Recognition of a CsoR family regulator by an antibody Fv

The target was a CsoR family transcriptional regulator from Selenomonadaceae, possibly a single domain of the protein, with the sequence: MPREIQGTAHEHVMPDGTVVSHSHGHTHSHAQTEQVLRRIANVIGHMHGISNMVKEGRDCSDVLIQLSAVNASLRKLKVMILKDHVEHCVVDAIREGDTRTINKLNDALDKMME

The starting binder was an antibody Fv: VH: EVKLVESGGGLVKPGGSLKLSCAASGFTFDDGPMSWVRQTADKRLEWVASILASGLPYYSGSVKGRFTISRDIARNILYLQMSSLRSEDTAMYYCARLNLDDGPSYYWGQGTLVTVSA VL: DVVVTQTPLSLPVSLGDQASISCRSSQSVDPDDEVNILEWYLQKPGQSPKLLIYKVSNRASGVPDRFSGSGSGTDFTLKISRVEAEDLGVYYCFQLYYHRLTFGGGTKLEIK

Predicted structure:
């Protein structure tokens, strides 16, 4: 787990299943936020590179290959964010006995499946 | 723990060729960018080339057309193929990995020395 | 293209002195921009560069509080409030601009 700051606020993957998201009143770690921001920045930089390929008139199939790589990077980022949220939701649900947190986890799972 | 180990440096004549390797471990190899950076005898650091997770390469103007960055994903090796070497290419060549996780922004190897001399 | 200019190139000091190193970039650093990052590195003899300061002013893990970074726009400063022997080496200003890595010329911090 990442570096600790005072907390605020945060879902299981089934083979064909559903996963949810929300966060409440808990410290997000600085390390987890930094990881997400670094990965977002990497995607932005990759997209900037693809923009330059288009401006240079690079072959359409080369551009599509690079866009597919960006999709893969985004999938990994989504999984990372969701895993962190699931961990927080499970902890909050155990602590509070609150099915509302579990329902939000299921909603996020549905969104991942779209 | 991240490790980057460069090899393949040596003495080469101007106009010659040399291929550098960087063996990597401790991270998902094709998940982020990797780079070559060189340090000349006067301690200047110069970016040489980068390769994105996707395989998309970038080169500094000083090496474009002469150097090729590539990798073997199955073996976790980053390469730098150097051709048409000049005396100004003499440097310690470092492998660097952009860290997408917690910790330092970059991981660096210990370097491999390339000397281009008649 | 991005140019990073670092001064002075050599900075002789006595132990316990304050040291100050300047960095100027041709590309303005926007603190809200995650693809345009300014950092400081220290390279001790026989070692690879190690991160000292990231995003202008944040100390990396394990970096003593005698190190501080500041600046905005195109002008940045690294300060060492009381130089110790372990601080000797070459300091580099570094800018990541999308995929381009640009280093300043380096500042050698050495004993008078």
């Amino acid at each position: 787990m990442p570096r600790e700051i005072q907390g605020t606020a945060h879902e299981h993957v089934m083979p064909d299943g559903t996963v949810v998201s929300h966060s409440h009143g808990h410290t997000h770690s600085h390390a987890q936020t930094e990881q997400v921001l670094r990965r977002i920045a990497n995607v932005i930089g990759h997209m900037h590179g693809i923009s330059n390929m288009v401006k240079e008139g690079r072959d359409c199939s080369d551009v599509l290959i690079q866009l597919s790589a960006v999709n893969a990077s985004l999938r990994k980022l989504k999984v990372m964010i969701l895993k962190d949220h699931v961990e927080h939701c499970v902890v909050d649900a155990i602590r509070e006995g609150d099915t509302r947190t579990i329902n939000k986890l299921n909603d996020a799972l549905d969104k991942m499946m779209e | 723990e991240v490790k980057l180990v460069e090899s393949g440096g040596g003495l080469v004549k101007p106009g010659g060729s040399l291929k550098l390797s960087c063996a990597a471990s401790g991270f998902t190899f094709d998940d982020g960018p990797m780079s070559w950076v060189r340090q000349t005898a006067d301690k200047r650091l110069e970016w040489v080339a980068s390769i994105l997770a996707s395989g998309l390469p970038y080169y500094s103007g000083s090496v474009k057309g002469r150097f090729t960055i590539s990798r073997d994903i199955a073996r976790n090796i980053l390469y730098l193929q150097m051709s048409s070497l000049r005396s100004e290419d003499t440097a310690m060549y470092y492998c660097a990995r952009l860290n997408l996780d917690d910790g330092p922004s970059y991981y660096w190897g210990q370097g491999t020395l390339v000397t281009v001399s008649a | 293209d991005v140019v990073v200019t670092q001064t002075p190139l050599s900075l002789p000091v006595s132990l316990g002195d304050q040291a100050s190193i300047s960095c100027r970039s041709s590309q303005s650093v926007d603190p809200d921009d995650e693809v345009n990052i300014l950092e400081w590195y220290l390279q001790k003899p026989g070692q690879s560069p190690k991160l000292l300061i990231y995003k202008v002013s944040n100390r990396a893990s394990g970096v003593p509080d005698r190190f501080s970074g500041s600046g905005s726009g195109t002008d940045f400063t690294l300060k060492i409030s009381r130089v110790e022997a372990e601080d000797l080496g070459v300091y580099y200003c570094f800018q990541l601009y999308y995929h381009r890595l640009t280093f300043g010329g380096g500042t050698k911090l050495e004993i008078k």

The site was helical, running along target residues Glu34 to Met53 and taking in Gln66, Ala69 and Lys76. It offered the positive charges of Arg38, Arg39 and Lys76, the polar groups of Asn42, His46, His48 and Gln66, and nonpolar surface at Leu37, Ala41, Ile44 and Met53. Binder residues are marked VH or VL and numbered sequentially along each chain, not by an antibody convention. All structures and changes in binding described here were computed, and none was checked by experiment.

Each variant was made from the best design so far and compared with it. VH D31R, in CDR-H1 of the starting design, was predicted to diminish binding greatly. VH Asp31 had formed salt bridges with target Arg39 and Lys76. With arginine there, the Fv could not be placed reliably on the target, so no new contacts could be read. The likely cause was a long, positive side chain facing the positive groups that the aspartate had balanced. Aspartate was retained.

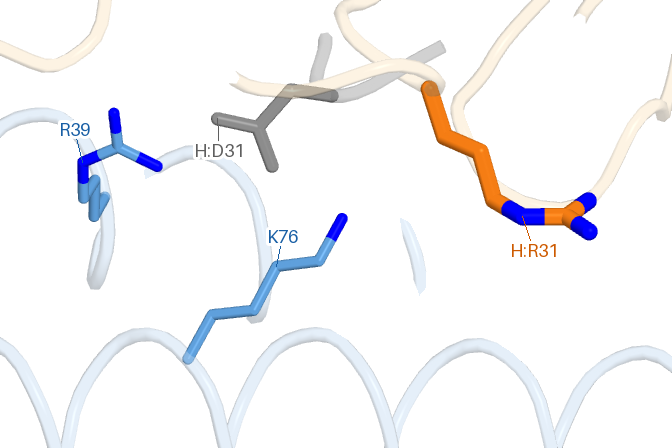
VH D31R laid onto the earlier design's pose near target Arg39 and Lys76, with the old side chain in gray, the new one in orange and target residues in blue. Only one of the repeated predictions is pictured each time, with dashes for its possible hydrogen bonds; some don't hold up in repeat predictions, and the text doesn't count them.

VL E34Y, in CDR-L1, gave a predicted gain in binding. The binder's glutamate had only grazed target Leu37 and Ala41. Tyrosine lay against target Glu34, Leu37 and Arg38 and made a hydrogen bond to Glu34, which also acquired a salt bridge with VL Lys55. An aromatic ring can cover leucine and the aliphatic stems of charged residues while its hydroxyl meets a polar partner. That fit, perhaps with the removal of a negative charge near the target's glutamate, plausibly explained the gain. The variant became the best design so far.

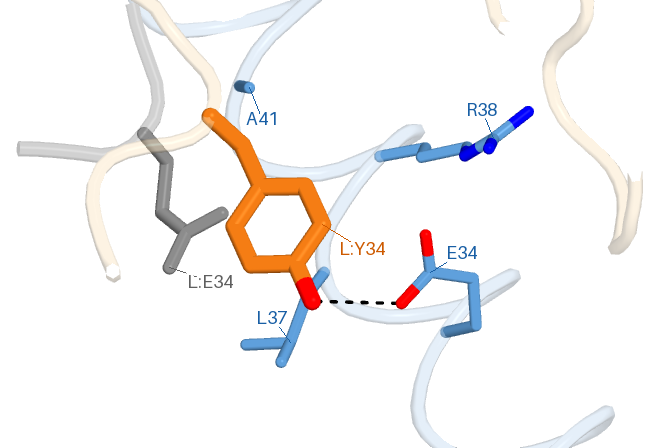
VL E34Y with target Glu34, Leu37, Arg38 and Ala41.

VL Y98F, in CDR-L3, left predicted binding essentially unchanged. Tyrosine had rested against target His48, and phenylalanine did the same. The two differ only by a hydroxyl, so the contact appeared to depend on the ring they share. With nothing gained, tyrosine stayed.

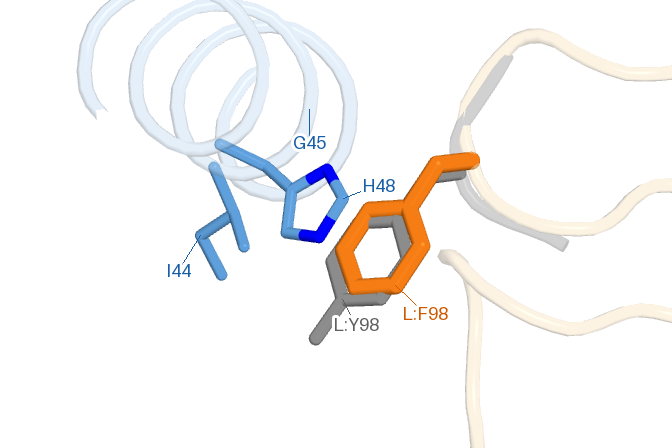
VL Y98F with target Ile44, Gly45 and His48.

For VH P33A, in CDR-H1, the prediction was again little change. Proline had leaned on target Asn42, whereas the smaller alanine made no lasting contact. Elsewhere, VH Leu56 reached target Gly49. Either the proline contact contributed little or the new contact offset its loss, and the replacement was not carried forward.

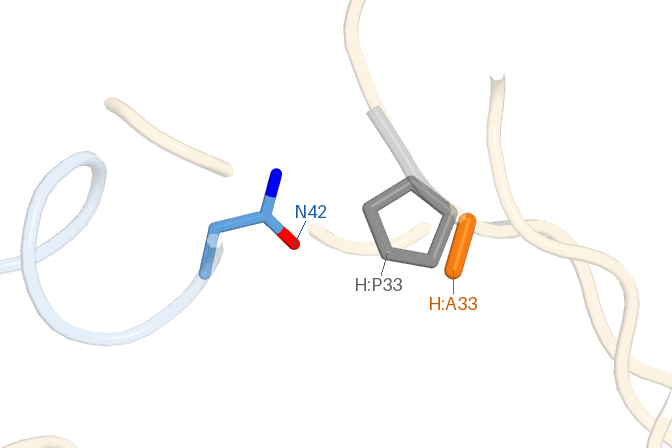
VH P33A with target Asn42.

VH L56N, in CDR-H2, brought a large predicted loss. Leucine had been seated against target Met53 and Gln66, and the asparagine variant yielded no dependable binding geometry. The two side chains are similar in size and branching, but an amide is costly to strip of water unless it finds hydrogen-bonding partners. The surface beside the methionine therefore seemed to call for a nonpolar group, and leucine was kept.

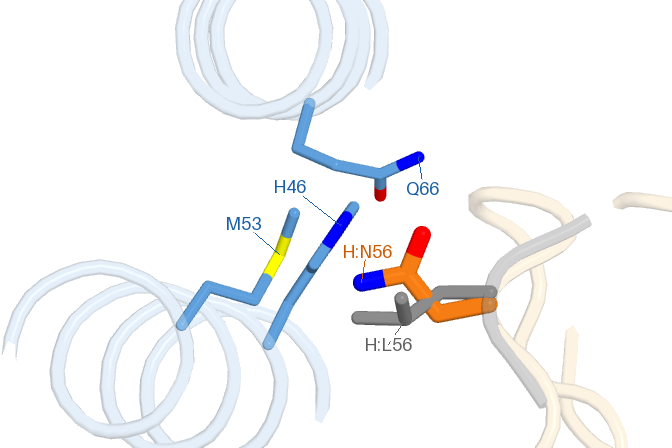
VH L56N laid onto the earlier design's pose near target His46, Met53 and Gln66.

VL H99N, in CDR-L3, was neutral in its predicted effect. Histidine had lain against target Gly45 and formed a hydrogen bond to its backbone, and asparagine reproduced both interactions. Glycine leaves a helix backbone accessible, and either side chain can offer it a polar group. VL Tyr98 also gained contact with target Ile44, while the bridge from VL Lys55 to target Glu34 disappeared, suggesting that this bridge was not essential. Histidine remained.

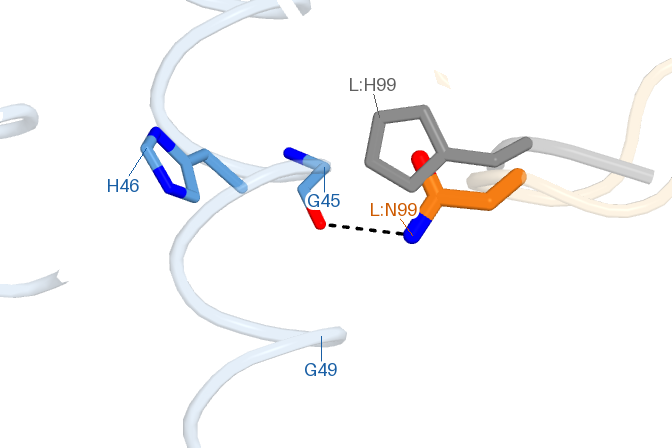
VL H99N with target Gly45, His46 and Gly49.

VL Y34P was predicted to diminish binding. Proline touched target Ala41 but gave up the tyrosine's hydrogen bond to target Glu34 and its packing across Glu34, Leu37 and Arg38. A new contact between VL Tyr98 and target Ile44 did not make up the difference. Proline has neither the reach nor the hydroxyl of tyrosine, and it also constrains the loop. Together with the original glutamate, it suggested that this position was best served by a large ring with a polar tip. Tyrosine was kept.

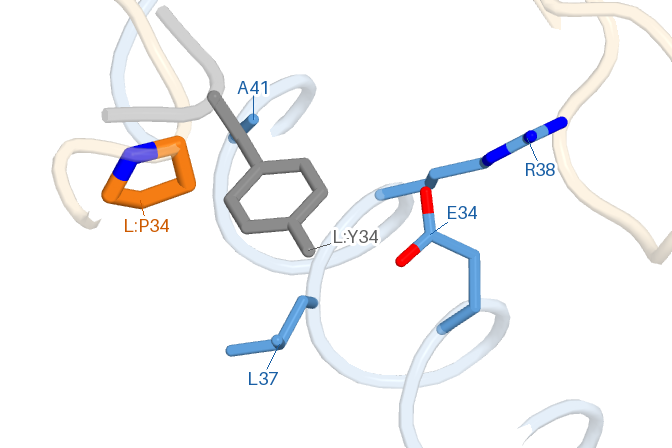
VL Y34P with target Glu34, Leu37, Arg38 and Ala41.

With VH S54I, in CDR-H2, predicted binding fell sharply. Serine had made hydrogen bonds to target His46 and Gln66, and with isoleucine the model of the complex became uncertain. Isoleucine has no hydroxyl to continue those bonds, and its branched bulk may have crowded the space between the two target residues. The variant was set aside.

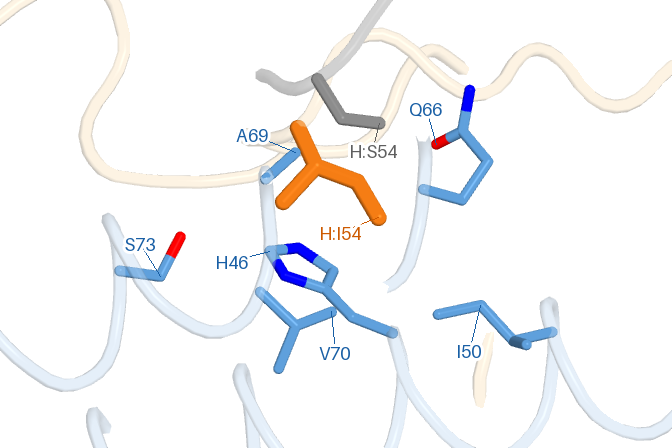
VH S54I with target His46, Ile50, Gln66, Ala69, Val70 and Ser73.

VH S54D also produced a large predicted loss, again without a trustworthy arrangement of the complex. Polarity alone was evidently not enough to replace the serine's bonds to target His46 and Gln66. Aspartate is larger, carries a charge and ordinarily only accepts hydrogen bonds. Taken with isoleucine, it pointed to a need for a small, uncharged hydroxyl that can both donate and accept. Serine stayed in place.

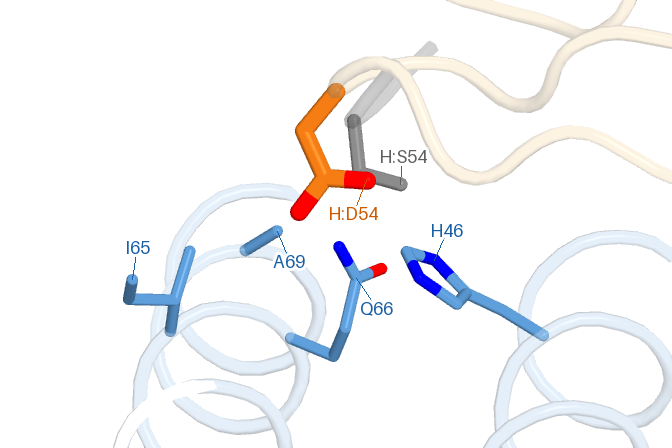
VH S54D with target His46, Ile65, Gln66 and Ala69.

VH L100I, in CDR-H3, was predicted to diminish binding. Leucine had nestled against target Arg38, Arg39 and Asn42, while isoleucine held only the contact with Arg39. These isomers are about equally hydrophobic, but isoleucine branches closer to the backbone. Shape was thus the probable reason that it fitted less well among the arginine stems, and leucine was retained.

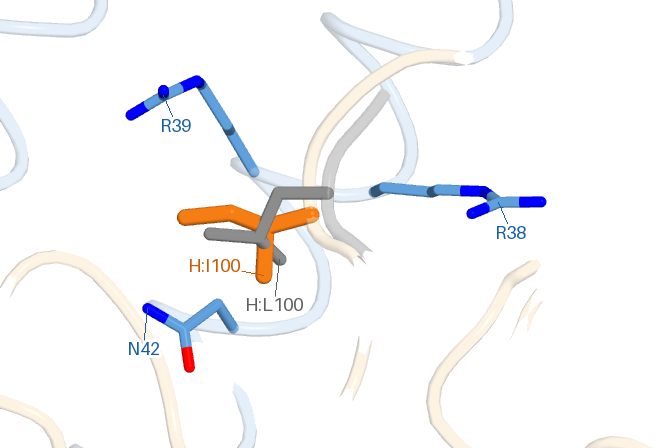
VH L100I with target Arg38, Arg39 and Asn42.

VH N99D, at the neighboring position, was predicted to boost binding. The backbone of the asparagine had made a hydrogen bond to target Arg38, yet the aspartate scarcely met that residue. VH Gly103 and Pro104 also lost their backbone bonds to Arg38, and VH Asp102 left target Ala31. In exchange, the backbone of VH Ser54 bonded to target Gln66, VH Leu56 reached target Gly49, and VL His99 bonded to the backbone of target Asn42.

The local contacts did not explain the gain. The Fv may have settled differently along the helix, or the added negative charge may have suited the nearby arginines without forming a salt bridge. This variant, carrying VL E34Y + VH N99D, became the best design so far.

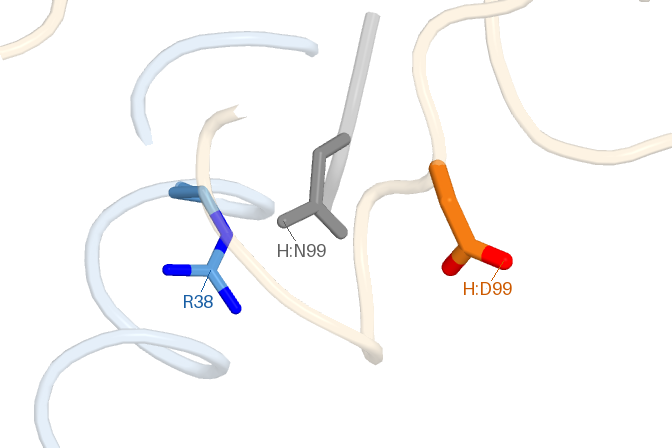
VH N99D with target Arg38.

VH D102G, also in CDR-H3, resulted in a predicted loss. Both aspartate and glycine made only glancing contact with target Arg38, and the differences lay elsewhere. VH Asp99 gained a salt bridge and a backbone hydrogen bond to Arg38, and VH Gly103 regained its backbone bond. However, the backbone of VH Ser54 lost its bond to target Gln66, and VL His99 lost both its bond and its packing at target Asn42. A more flexible loop may have favored Arg38 at the expense of more useful contacts, partly reversing the preceding rearrangement. Aspartate was kept.

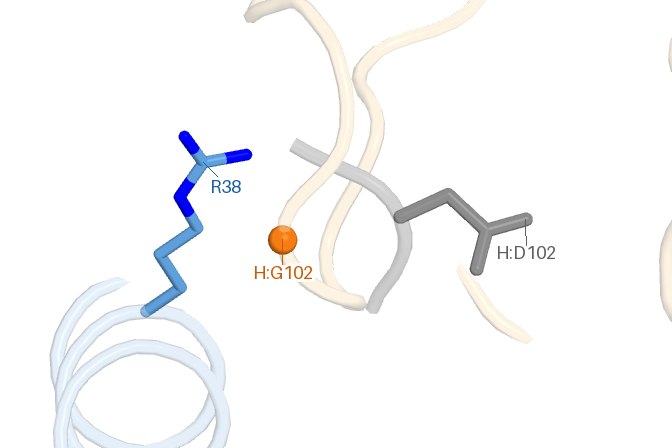
VH D102G with target Arg38, the old binder laid onto the new pose.

VL Y98F, tried again now that VH Asp99 was present, made no appreciable difference to predicted binding. Either ring sat against target His48. A bond appeared between the backbone of VH Asp30 and target Lys76, with no evident benefit. The hydroxyl thus seemed dispensable in both settings, though tyrosine again remained.

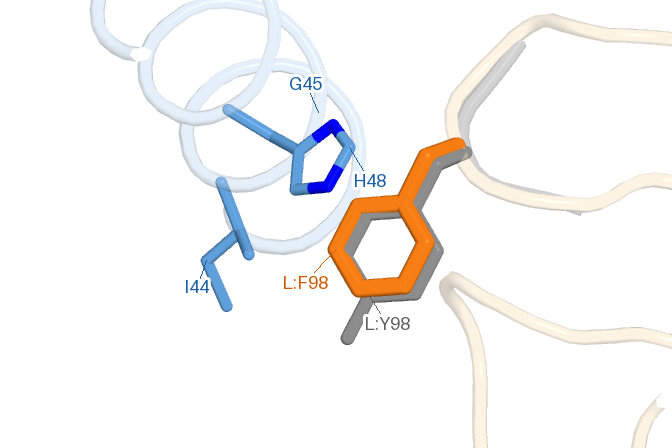
VL Y98F with target Ile44, Gly45 and His48.

VH F29D, in CDR-H1, yielded a predicted gain. Phenylalanine had made no consistent contact with the target, and aspartate only brushed target Arg39, so direct contacts could not account for the result. The replacement extended the acidic run of VH Asp30 and Asp31 near target Arg39 and Lys76, and attraction at a distance may have helped. Phenylalanine at this position commonly supports the loop from within, so a change in loop shape was also possible. The variant became the best design so far.

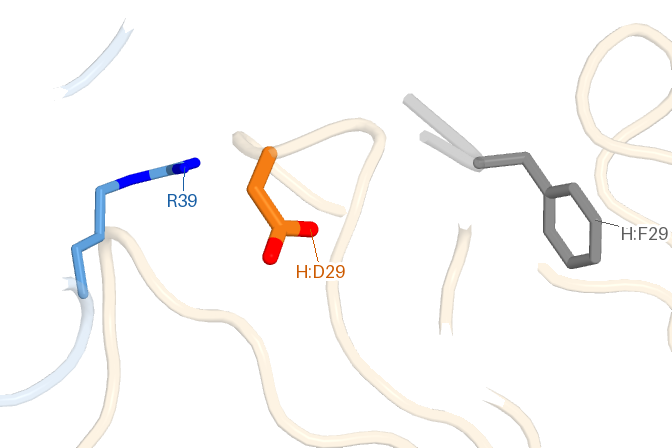
VH F29D with target Arg39, the old binder laid onto the new pose.

VH D102R left predicted binding about where it was. Arginine, like the aspartate it replaced, lay at the fringe of target Arg38. Since reversing the charge was tolerated, the earlier loss with glycine was more plausibly due to backbone freedom than to the missing acid. The contrast with VH D31R suggested that charge reversal was costly where a side chain was directly paired with the target. The replacement was not adopted.

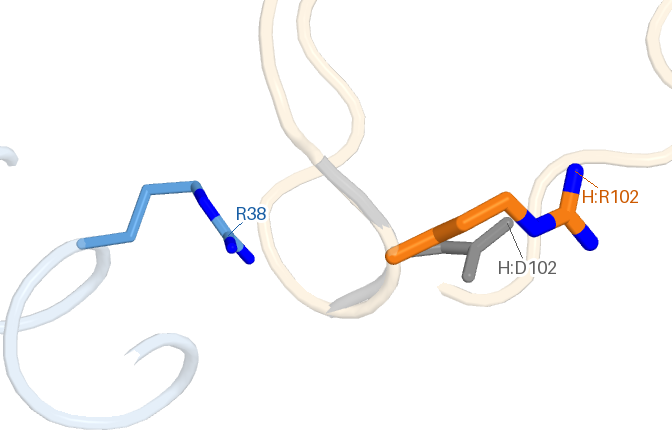
VH D102R with target Arg38.

VL I37T, in CDR-L1, had no clear effect on predicted binding. Neither isoleucine nor threonine engaged the target in a sustained way, although VH Asp31 added some packing against target Lys76. A more polar side chain with the same branching was apparently acceptable away from the contact surface. Isoleucine stayed.

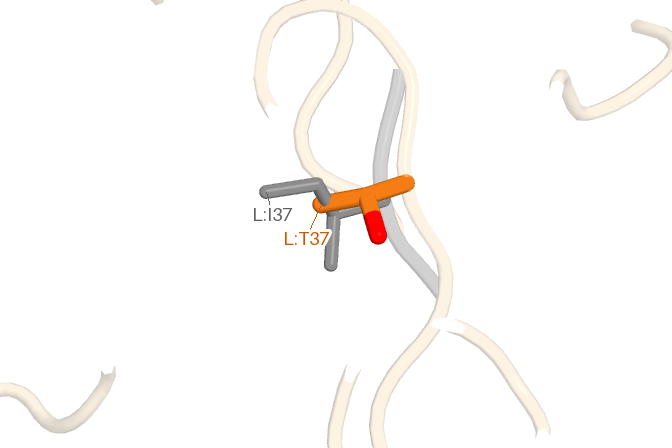
VL I37T, with no target residue near enough to be drawn.

VH L100Y was predicted to diminish binding. Leucine in this design lay against target Arg39 and Asn42 and bonded through its backbone to target Arg38. Tyrosine touched all three and made a hydrogen bond to Asn42, and VH Asp29 gained a salt bridge with Arg39, but the backbone bond to Arg38 was lost. The contacts alone did not clearly explain the outcome. The larger ring may have displaced the loop, which would agree with the isoleucine variant in indicating a close requirement for shape. Leucine was retained.

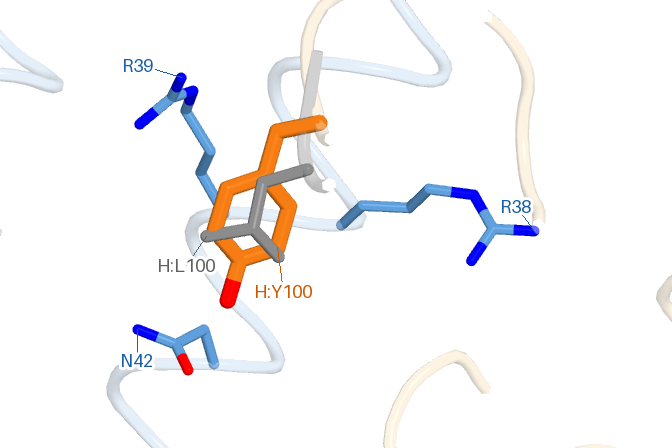
VH L100Y with target Arg38, Arg39 and Asn42.

The best design overall carried VL E34Y + VH N99D + VH F29D. It showed a large predicted gain over the starting Fv, and its interface was modelled with confidence. Its sequence was: VH: EVKLVESGGGLVKPGGSLKLSCAASGFTDDDGPMSWVRQTADKRLEWVASILASGLPYYSGSVKGRFTISRDIARNILYLQMSSLRSEDTAMYYCARLDLDDGPSYYWGQGTLVTVSA VL: DVVVTQTPLSLPVSLGDQASISCRSSQSVDPDDYVNILEWYLQKPGQSPKLLIYKVSNRASGVPDRFSGSGSGTDFTLKISRVEAEDLGVYYCFQLYYHRLTFGGGTKLEIK

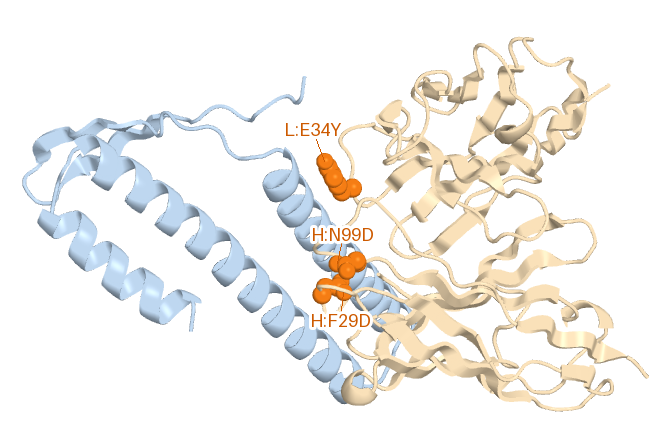
The whole final complex, with the target in pale blue, the binder in pale orange and the side chains that differ from the start as orange spheres.

For this target, the predictions favored an acidic binder surface opposite Arg39 and Lys76. VH Asp31 bridged both, supported in the final model by VH Asp30 at Lys76 and VH Asp101 at Arg39, and aspartates at VH 29 and 99 helped despite little direct contact. The other positions that carried the interface called for a small hydroxyl at VH 54 between target His46 and Gln66, a nonpolar side chain at VH 56 against target Met53, leucine at VH 100 beside target Arg39 and Asn42, and tyrosine at VL 34 across target Glu34, Leu37 and Arg38. There was more latitude at VL 98, where either ring served at target His48, and at VL 99, where histidine or asparagine reached the target backbone.

The predictions argued against a positive charge at VH 31, bulk or charge at VH 54, a polar amide at VH 56, isoleucine or tyrosine at VH 100, glycine at VH 102 and proline at VL 34. Added hydrogen bonds and salt bridges did not by themselves ensure a predicted gain, and were best judged alongside the contacts surrendered elsewhere.